Designing a minibinder against Csx3

The target was the CRISPR-associated protein Csx3 from Sulfurimonadaceae.

Target sequence: MIIFTSTKSILNSILITFEIEGGITDPEEVFSTPLPDVPQNMGVILSGRGPIWLYARLVHHFHPARWVAIHDPRIGYIVVQSHVKERHEGEILEGVI

Starting binder sequence: SNPTMPEVKDAAFSLMFAAMDEYEMSDDEFNRKMSGLIPLVYALEKDPYMSPDDAKNLIADFFRANGLDDVADAFLARLA

Here is the predicted structure of the unmutated complex.
Amino acid sequence: MIIFTSTKSILNSILITFEIEGGITDPEEVFSTPLPDVPQNMGVILSGRGPIWLYARLVHHFHPARWVAIHDPRIGYIVVQSHVKERHEGEILEGVI
Amino acid sequence: SNPTMPEVKDAAFSLMFAAMDEYEMSDDEFNRKMSGLIPLVYALEKDPYMSPDDAKNLIADFFRANGLDDVADAFLARLA
């Protein structure tokens, strides 16, 4: 089971954190699970331990957000999709290194 | 050259965000229009009989129906 939590974060964004109960998930279960609504005119930061295909699904779902970033704990928040000039793909927000 | 569905989808959302800035839309106006655009784009993407070119024209129709004729023109020009 996947649990989502949403909190306001930097640069007018929503941090969406997910946790996979037991750390293992079945793709059929994931694709039957409701995803959080795309926030209104805000960035989205995705964070959580999960498989690559889950991140691909989440990025695809949140494509209409103002921009989308992924939290890599070793690097920071990496922008992977943007519809606005002030954010560009590959930009690192809250860099760690 | 013919657009791909990912190109059509990306252009639709990007032009809607550009329109918010260019036409000084309120948050409420932007959200109402995006709330219409999002389900349209994903429905077109999921339709197995929908060509990207037909989807492009339906999205341009959406922009014109919402009083965004210049956005429709820019959207079509981007995908030309």

All structures and effects on binding described here were computed predictions, not measurements.

Trial 1. The starting binder, the first template, received Asp10Met + Phe17Ser + Phe30Asn. Asp10, in helix 1, had hydrogen-bonded to target His63 and Gln81, while Phe17, in the same helix, had packed against target Asn41, Ala65, Arg66, His83 and Val84. Phe30, in helix 2, had rested on target Asn41. The combination was predicted to hurt binding severely. The variant could not be placed reliably on the target and was dropped. Losing aromatic surface and polar contacts together was a plausible cause, although the replacements could not be judged separately.

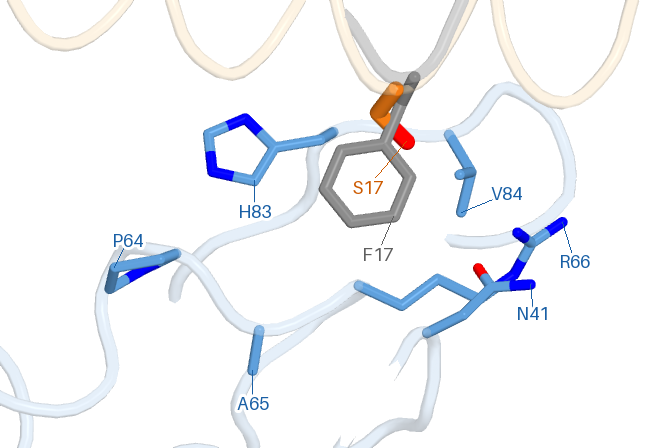
Phe17Ser laid onto the template's pose, with the old side chain in gray, the new one in orange, and target Asn41, Pro64, Ala65, Arg66, His83 and Val84 in blue. Here and below, any dashes link polar atoms that lie close in one sampled model; some don't hold up in repeat predictions, and the text doesn't count them.

Trial 2. Phe17Pro changed only the binder ring that lay among target Asn41, Ala65, Arg66, His83 and Val84. The predicted result was a large setback. No dependable bound arrangement emerged, and the template stood. Proline probably could not fill the vacated space, and its lack of a backbone NH may also have disturbed helix 1.

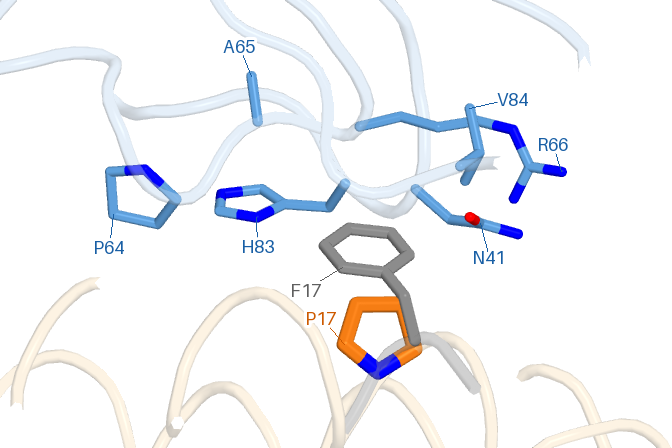
Phe17Pro laid onto the template's pose, near target Pro64, Ala65, Arg66 and His83.

Trial 3. Phe17Tyr added a hydroxyl to the same ring, which had so far made only packing contacts. The change increased the binder's predicted affinity, and the variant became the template. Tyr17 retained the packing and also hydrogen-bonded to the backbone of target Pro64 and Arg66. The gain probably arose because this loop offered both a surface for the ring and main-chain partners for a polar tip.

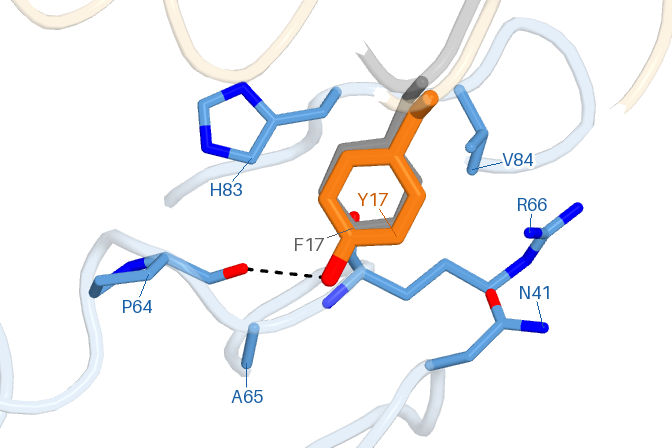
Phe17Tyr among target Asn41, Pro64, Ala65, Arg66, His83 and Val84.

Trial 4. Tyr23Leu replaced a helix 1 residue that had no persistent contact with the target. With this replacement the binder was predicted to be a tighter partner, and Leu23 was carried forward. The leucine made no lasting contact either, so the interface did not explain the gain. An effect on the binder's own helix or internal packing was possible.

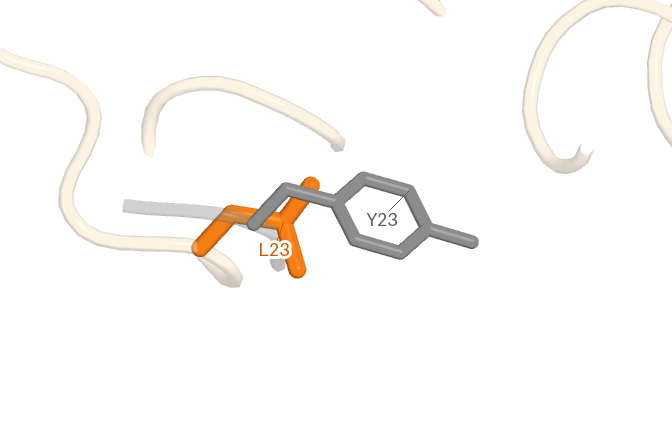
Tyr23Leu, with no target residue close enough to be drawn.

Trial 5. Phe62Glu altered binder helix 3, where the phenylalanine had not engaged the target. It hurt predicted binding and was not kept. Glu62 likewise stayed clear of the target. Exchanging a hydrophobic ring for a charge may have weakened the fold supporting the binding helices, though the contacts offered no evidence on this.

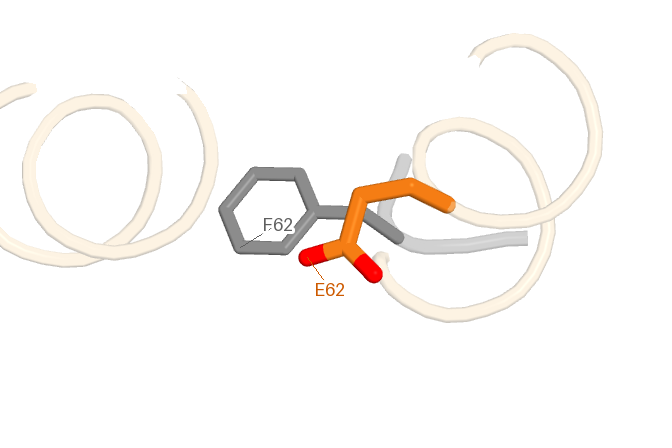
Phe62Glu, with no target residue within drawing range.

Trial 6. Phe13Tyr + Asp21Gly + Asn31Arg spanned helices 1 and 2. Phe13 had packed against target His63, Pro64 and His83. Asp21 had formed a salt bridge with target Arg66, close to the like charge of target Glu86, and Asn31 had both packed against and hydrogen-bonded to target Gln40. The set amounted to a major predicted setback and was discarded. The binder shifted on the target: Tyr13 kept only His83, Gly21 had no steady partner, and Arg31 hydrogen-bonded to the side chain and backbone of target His61. Despite some new contacts elsewhere, binder Lys9 and Asp10 let go of target His63, and Ser14 lost its hydrogen bond to target His83. The missing salt bridge and the displacement could both have contributed.

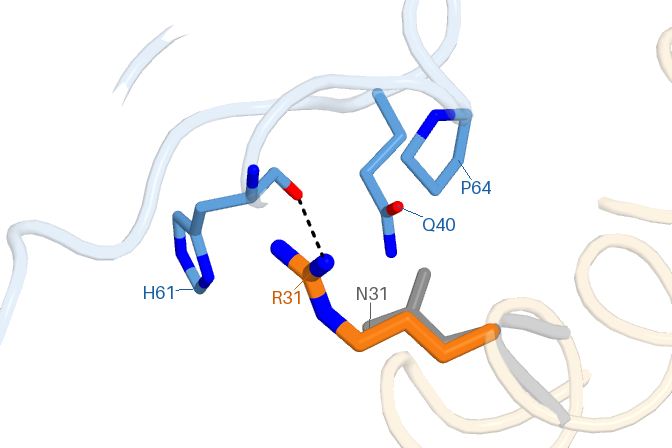
Asn31Arg near target Gln40, His61 and Pro64, with the old binder laid onto the new pose.

Trial 7. Met20Glu put a carboxylate in helix 1, where methionine had only grazed target Asn41. It sharply decreased predicted affinity, leaving the template unchanged. Glu20 gained a hydrogen bond to Asn41, but neighboring Asp21 lost its salt bridge to target Arg66 and no longer lay close to target Glu86. Adjacent negative charges may have unsettled this part of the binder, at a cost the new bond could not repay.

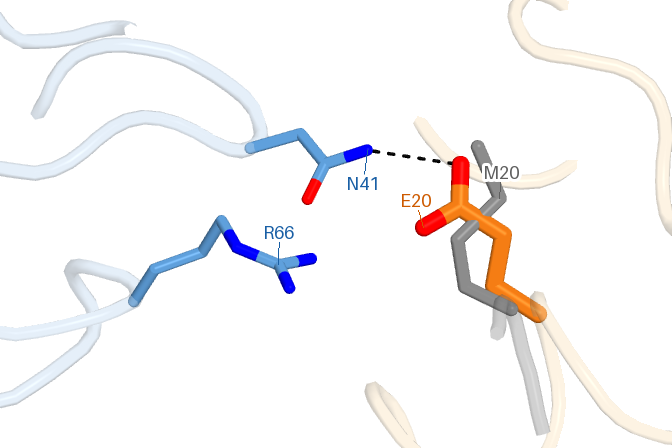
Met20Glu beside target Asn41 and Arg66.

Trial 8. Tyr17Gln replaced the binder residue that combined broad packing with hydrogen bonds to the backbone of target Pro64 and Arg66. The variant was modelled as a far looser partner and was set aside. Its position on the target was uncertain. Glutamine can form hydrogen bonds but has no ring, and since phenylalanine had been serviceable here, aromatic packing seemed the more basic requirement.

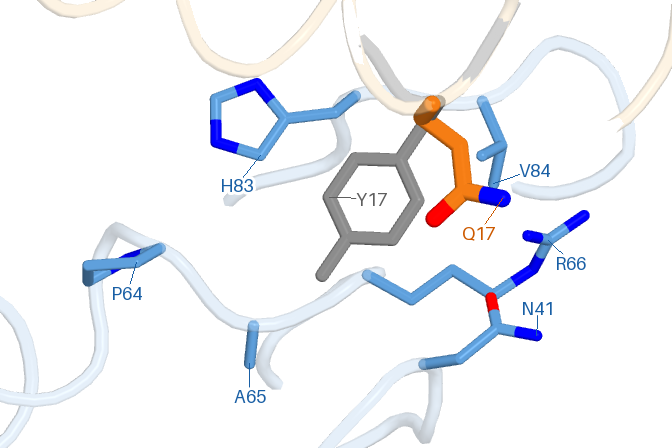
Tyr17Gln laid onto the template's pose, near target Pro64, Arg66, His83 and Val84.

Trial 9. Phe13His + Asp21Arg + Glu45Gln changed the ring on target His63, Pro64 and His83, the partner of target Arg66, and a helix 2 residue that had hydrogen-bonded to target His60. Together they badly hurt predicted binding and were rejected. No trustworthy complex was obtained. An arginine facing Arg66 would have turned attraction into repulsion, but the more polar ring or the neutralized glutamate might also have been responsible.

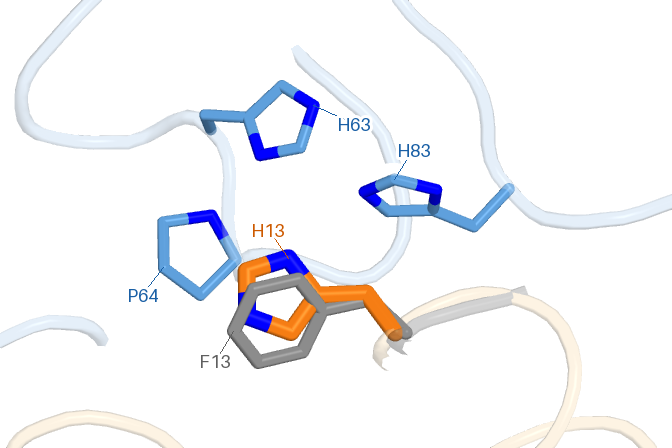
Phe13His laid onto the template's pose, near target His63, Pro64 and His83.

Trial 10. Tyr17Gly removed the entire binder side chain that had reached target Asn41, Pro64, Ala65, Arg66, His83 and Val84. This was a severe setback in the prediction, and Tyr17 stayed. The variant found no well-defined seat on the target. Glycine favors helices poorly, but the similar result with glutamine pointed to the missing ring as the common cause.

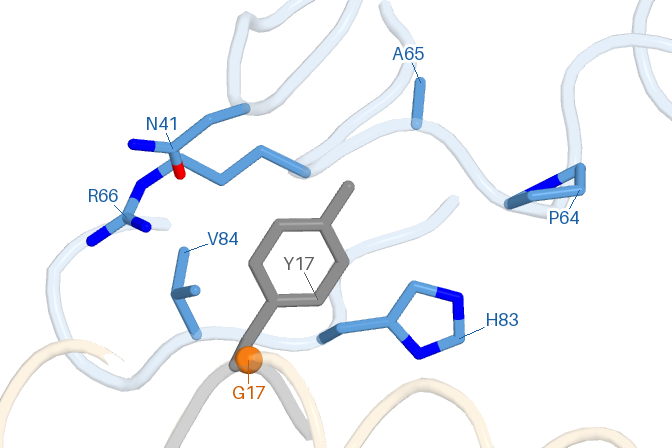
Tyr17Gly laid onto the template's pose, near target Ala65, Arg66, His83 and Val84.

Trial 11. Asp10His + Phe13Tyr changed positions about a turn apart in helix 1. In the template, Asp10 had hydrogen-bonded to target His63, and Phe13 had packed against target His63, Pro64 and His83. The pair increased computed affinity and gave the new template. His10 both packed against and hydrogen-bonded to His83, while Tyr13 preserved the old ring's contacts. Binder Ser14 and Ser35 lost hydrogen bonds to target His83 and Gln40, respectively. The imidazole's ability to pack and bond at once may have outweighed those losses, although neither replacement was tested alone.

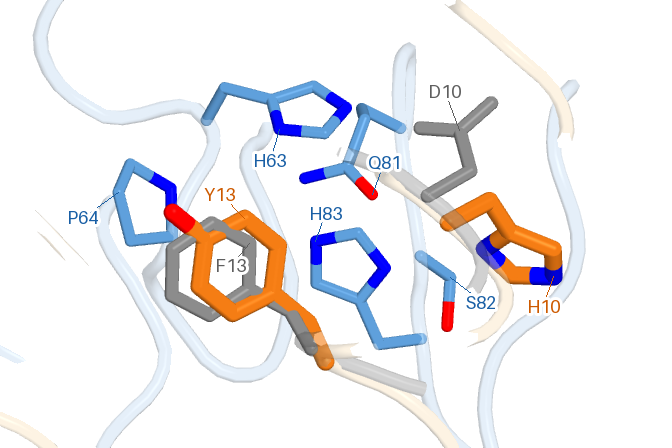
Asp10His + Phe13Tyr beside target His63, Pro64, Gln81, Ser82 and His83.

Trial 12. Asp53Glu lengthened an acidic side chain in binder helix 3 that had no stable target contact. The binder was predicted to be an essentially unchanged partner, and the template was retained. Glu53 also remained out of contact, as was consistent with a neutral result for a conservative replacement.

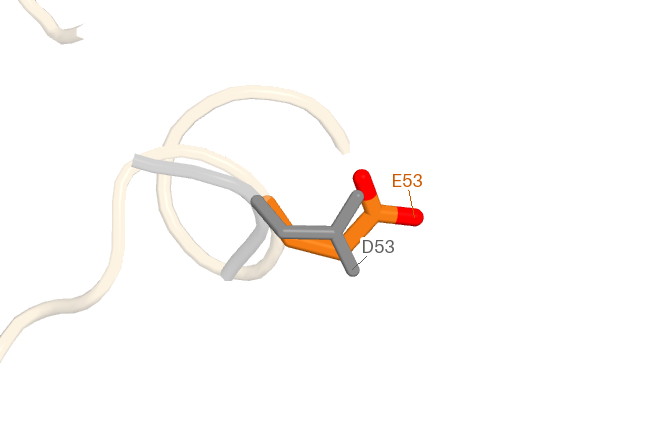
Asp53Glu, with no target residue near enough to appear.

Trial 13. Tyr13Ile + Ser14Asn + Glu22Arg all fell in helix 1. Tyr13 had packed against target His63, Pro64 and His83, whereas Ser14 and Glu22 had merely brushed target His83 and Lys85, respectively. The combination hurt modelled binding greatly and was not adopted. Ile13 reached the same partners as the tyrosine, Asn14 remained marginal, and Arg22 had no steady contact. Binder His10 gave up His83 for a hydrogen bond to His63, Tyr17 lost target Val84, and Met20 settled against target Asn41. A weakened hold on His83 and Val84 was a likely cause, but it could not be traced to one replacement.

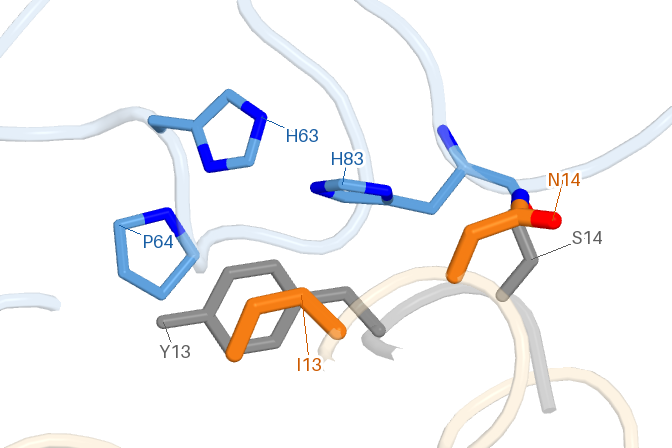
Tyr13Ile + Ser14Asn near target His63, Pro64 and His83.

Trial 14. Pro6His + Lys9Glu + Tyr13Phe also lay in helix 1. Pro6 had had no regular partner, Lys9 had packed against target His63, and Tyr13 against target His63, Pro64 and His83. The result was a predicted improvement, and all three entered the template. His6 lightly touched target Gln81, Glu9 still packed against His63, and Phe13 kept Pro64 and His83. In helix 2, Ile38 gained packing on target Val38, and Glu45 gained a hydrogen bond to His63. Better seating of that helix, or an acid suiting the nearby histidines better than lysine, may have explained the shared gain.

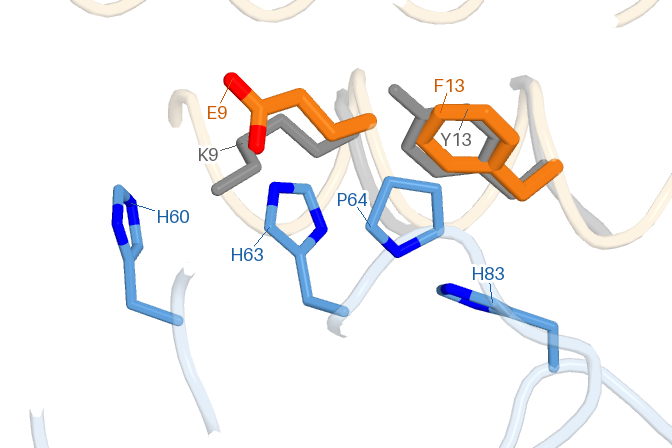
Lys9Glu + Tyr13Phe near target His60, His63, Pro64 and His83.

Trial 15. Glu45Ser shortened the helix 2 residue that had hydrogen-bonded to target His60 and His63. The replacement lowered predicted affinity and was not carried forward. Ser45 made no sustained contact, and binder Ile38 lost target Val38, although Phe13 regained His63. Serine was presumably too short to reach the histidines that the carboxylate had linked.

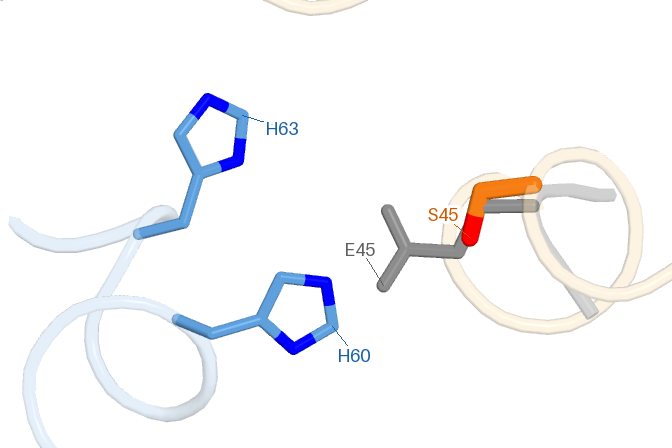
Glu45Ser beside target His60 and His63.

Trial 16. Phe30Thr + Met34Ala + Ile38Trp reshaped helix 2. Phe30 had packed against target Asn41, Met34 had skimmed target Pro64, and Ile38 had packed against target Val38 and Pro64. The binder was predicted to become a much looser partner, so the template remained. Thr30 and Ala34 made no lasting contacts, while Trp38 packed against target Gln40 and Pro64 and hydrogen-bonded to the Pro64 backbone. Binder Tyr17 and Met20 picked up Asn41, but Asn31 lost Gln40, and Tyr42 lost its hydrogen bond to the backbone of target His61. The bulky indole may have displaced its neighbors, with the two smaller residues possibly adding to the loss.

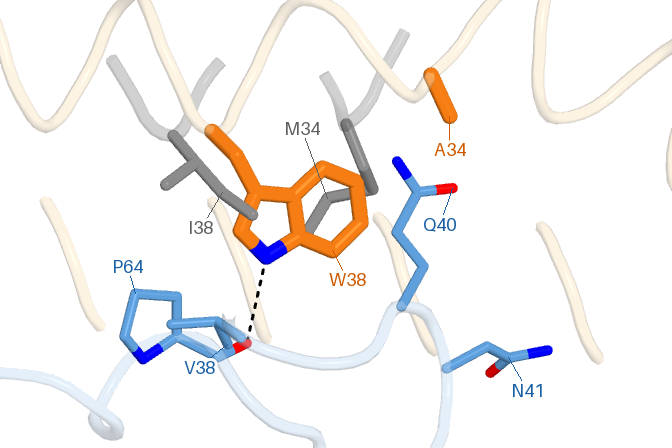
Met34Ala + Ile38Trp near target Val38, Gln40, Asn41 and Pro64.

Trial 17. Ile38Phe changed only the binder side chain lying against target Val38 and Pro64. It was computed to hurt binding substantially, and isoleucine was kept. Phe38 touched the same partners, but binder Phe30 moved from target Asn41 to Gln40, Asn31 lost its packing on Gln40, and Met20 came against Asn41. As with tryptophan, the rearrangement suggested that a ring fitted this site less well than a compact, branched chain.

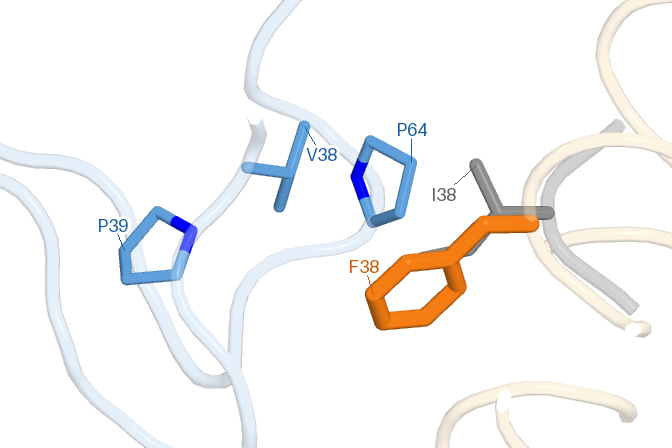
Ile38Phe beside target Val38, Pro39 and Pro64.

Trial 18. Tyr42Met + Glu45Ile made two helix 2 positions nonpolar. Tyr42 had packed against target Pro64 and hydrogen-bonded to the backbone of target His61, while Glu45 had bonded to target His60 and His63. The pair was a large predicted setback and was dropped. Met42 packed against His63, which Ile45 only grazed, and binder Ile38 lost target Val38. Binder Glu9 gained a hydrogen bond to His63 and Tyr17 gained packing on target Asn41, but these apparently could not make up for the polar contacts removed.

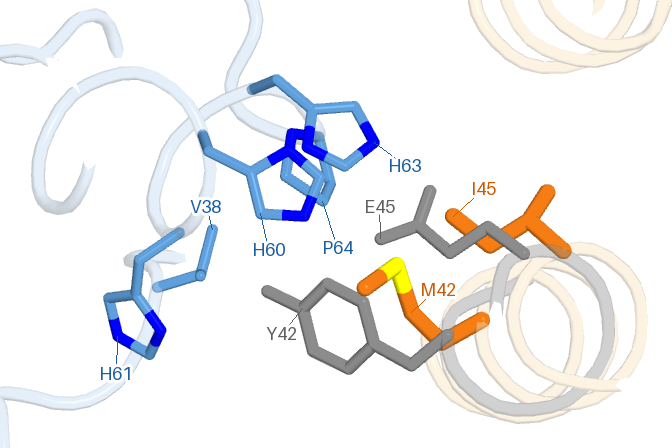
Tyr42Met + Glu45Ile near target Val38, His60, His61, His63 and Pro64.

The best design was the template from trial 14, which differed from the start by Pro6His + Lys9Glu + Asp10His + Phe17Tyr + Tyr23Leu. Its interface was modelled with confidence, and it was predicted to bind far better than the starting binder.

Final binder sequence: SNPTMHEVEHAAFSLMYAAMDELEMSDDEFNRKMSGLIPLVYALEKDPYMSPDDAKNLIADFFRANGLDDVADAFLARLA

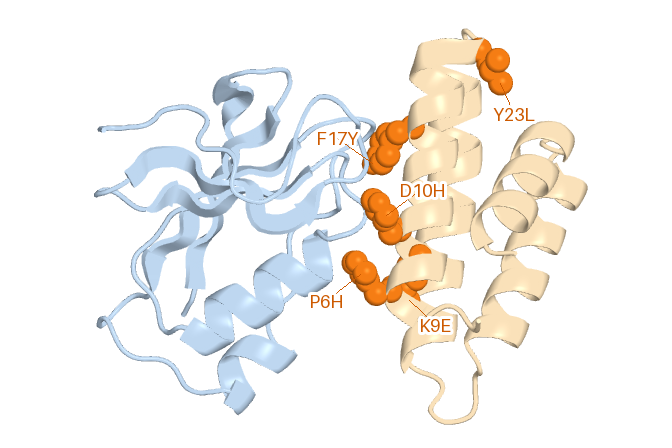
The final complex, with the target in pale blue, the binder in pale orange, and side chains that differ from the start as orange spheres.

On binder helix 1, the predictions most clearly favored an aromatic residue at position 17, preferably tyrosine, packed against target Ala65, Arg66, His83 and Val84 and bonded to the loop backbone. Evidence from combined replacements supported phenylalanine or tyrosine at 13 over target Pro64 and His83, histidine at 10 against His83, glutamate at 9 beside target His63, and aspartate at 21 opposite Arg66.

On helix 2, they favored a compact hydrophobic residue at 38 against target Val38 and Pro64, and a long acidic one at 45 for target His60 and His63. Tyr42 near target His61 and Pro64, Phe30 on target Asn41, and Asn31 on target Gln40 also appeared worth keeping, though none was varied alone. Away from the interface, leucine was preferred to tyrosine at 23.

The predictions disfavored nonaromatic residues at binder position 17, glutamate at 20 or 62, aromatic bulk at 38, and a short side chain at 45. They also cautioned against buying a new hydrogen bond at the expense of neighboring contacts.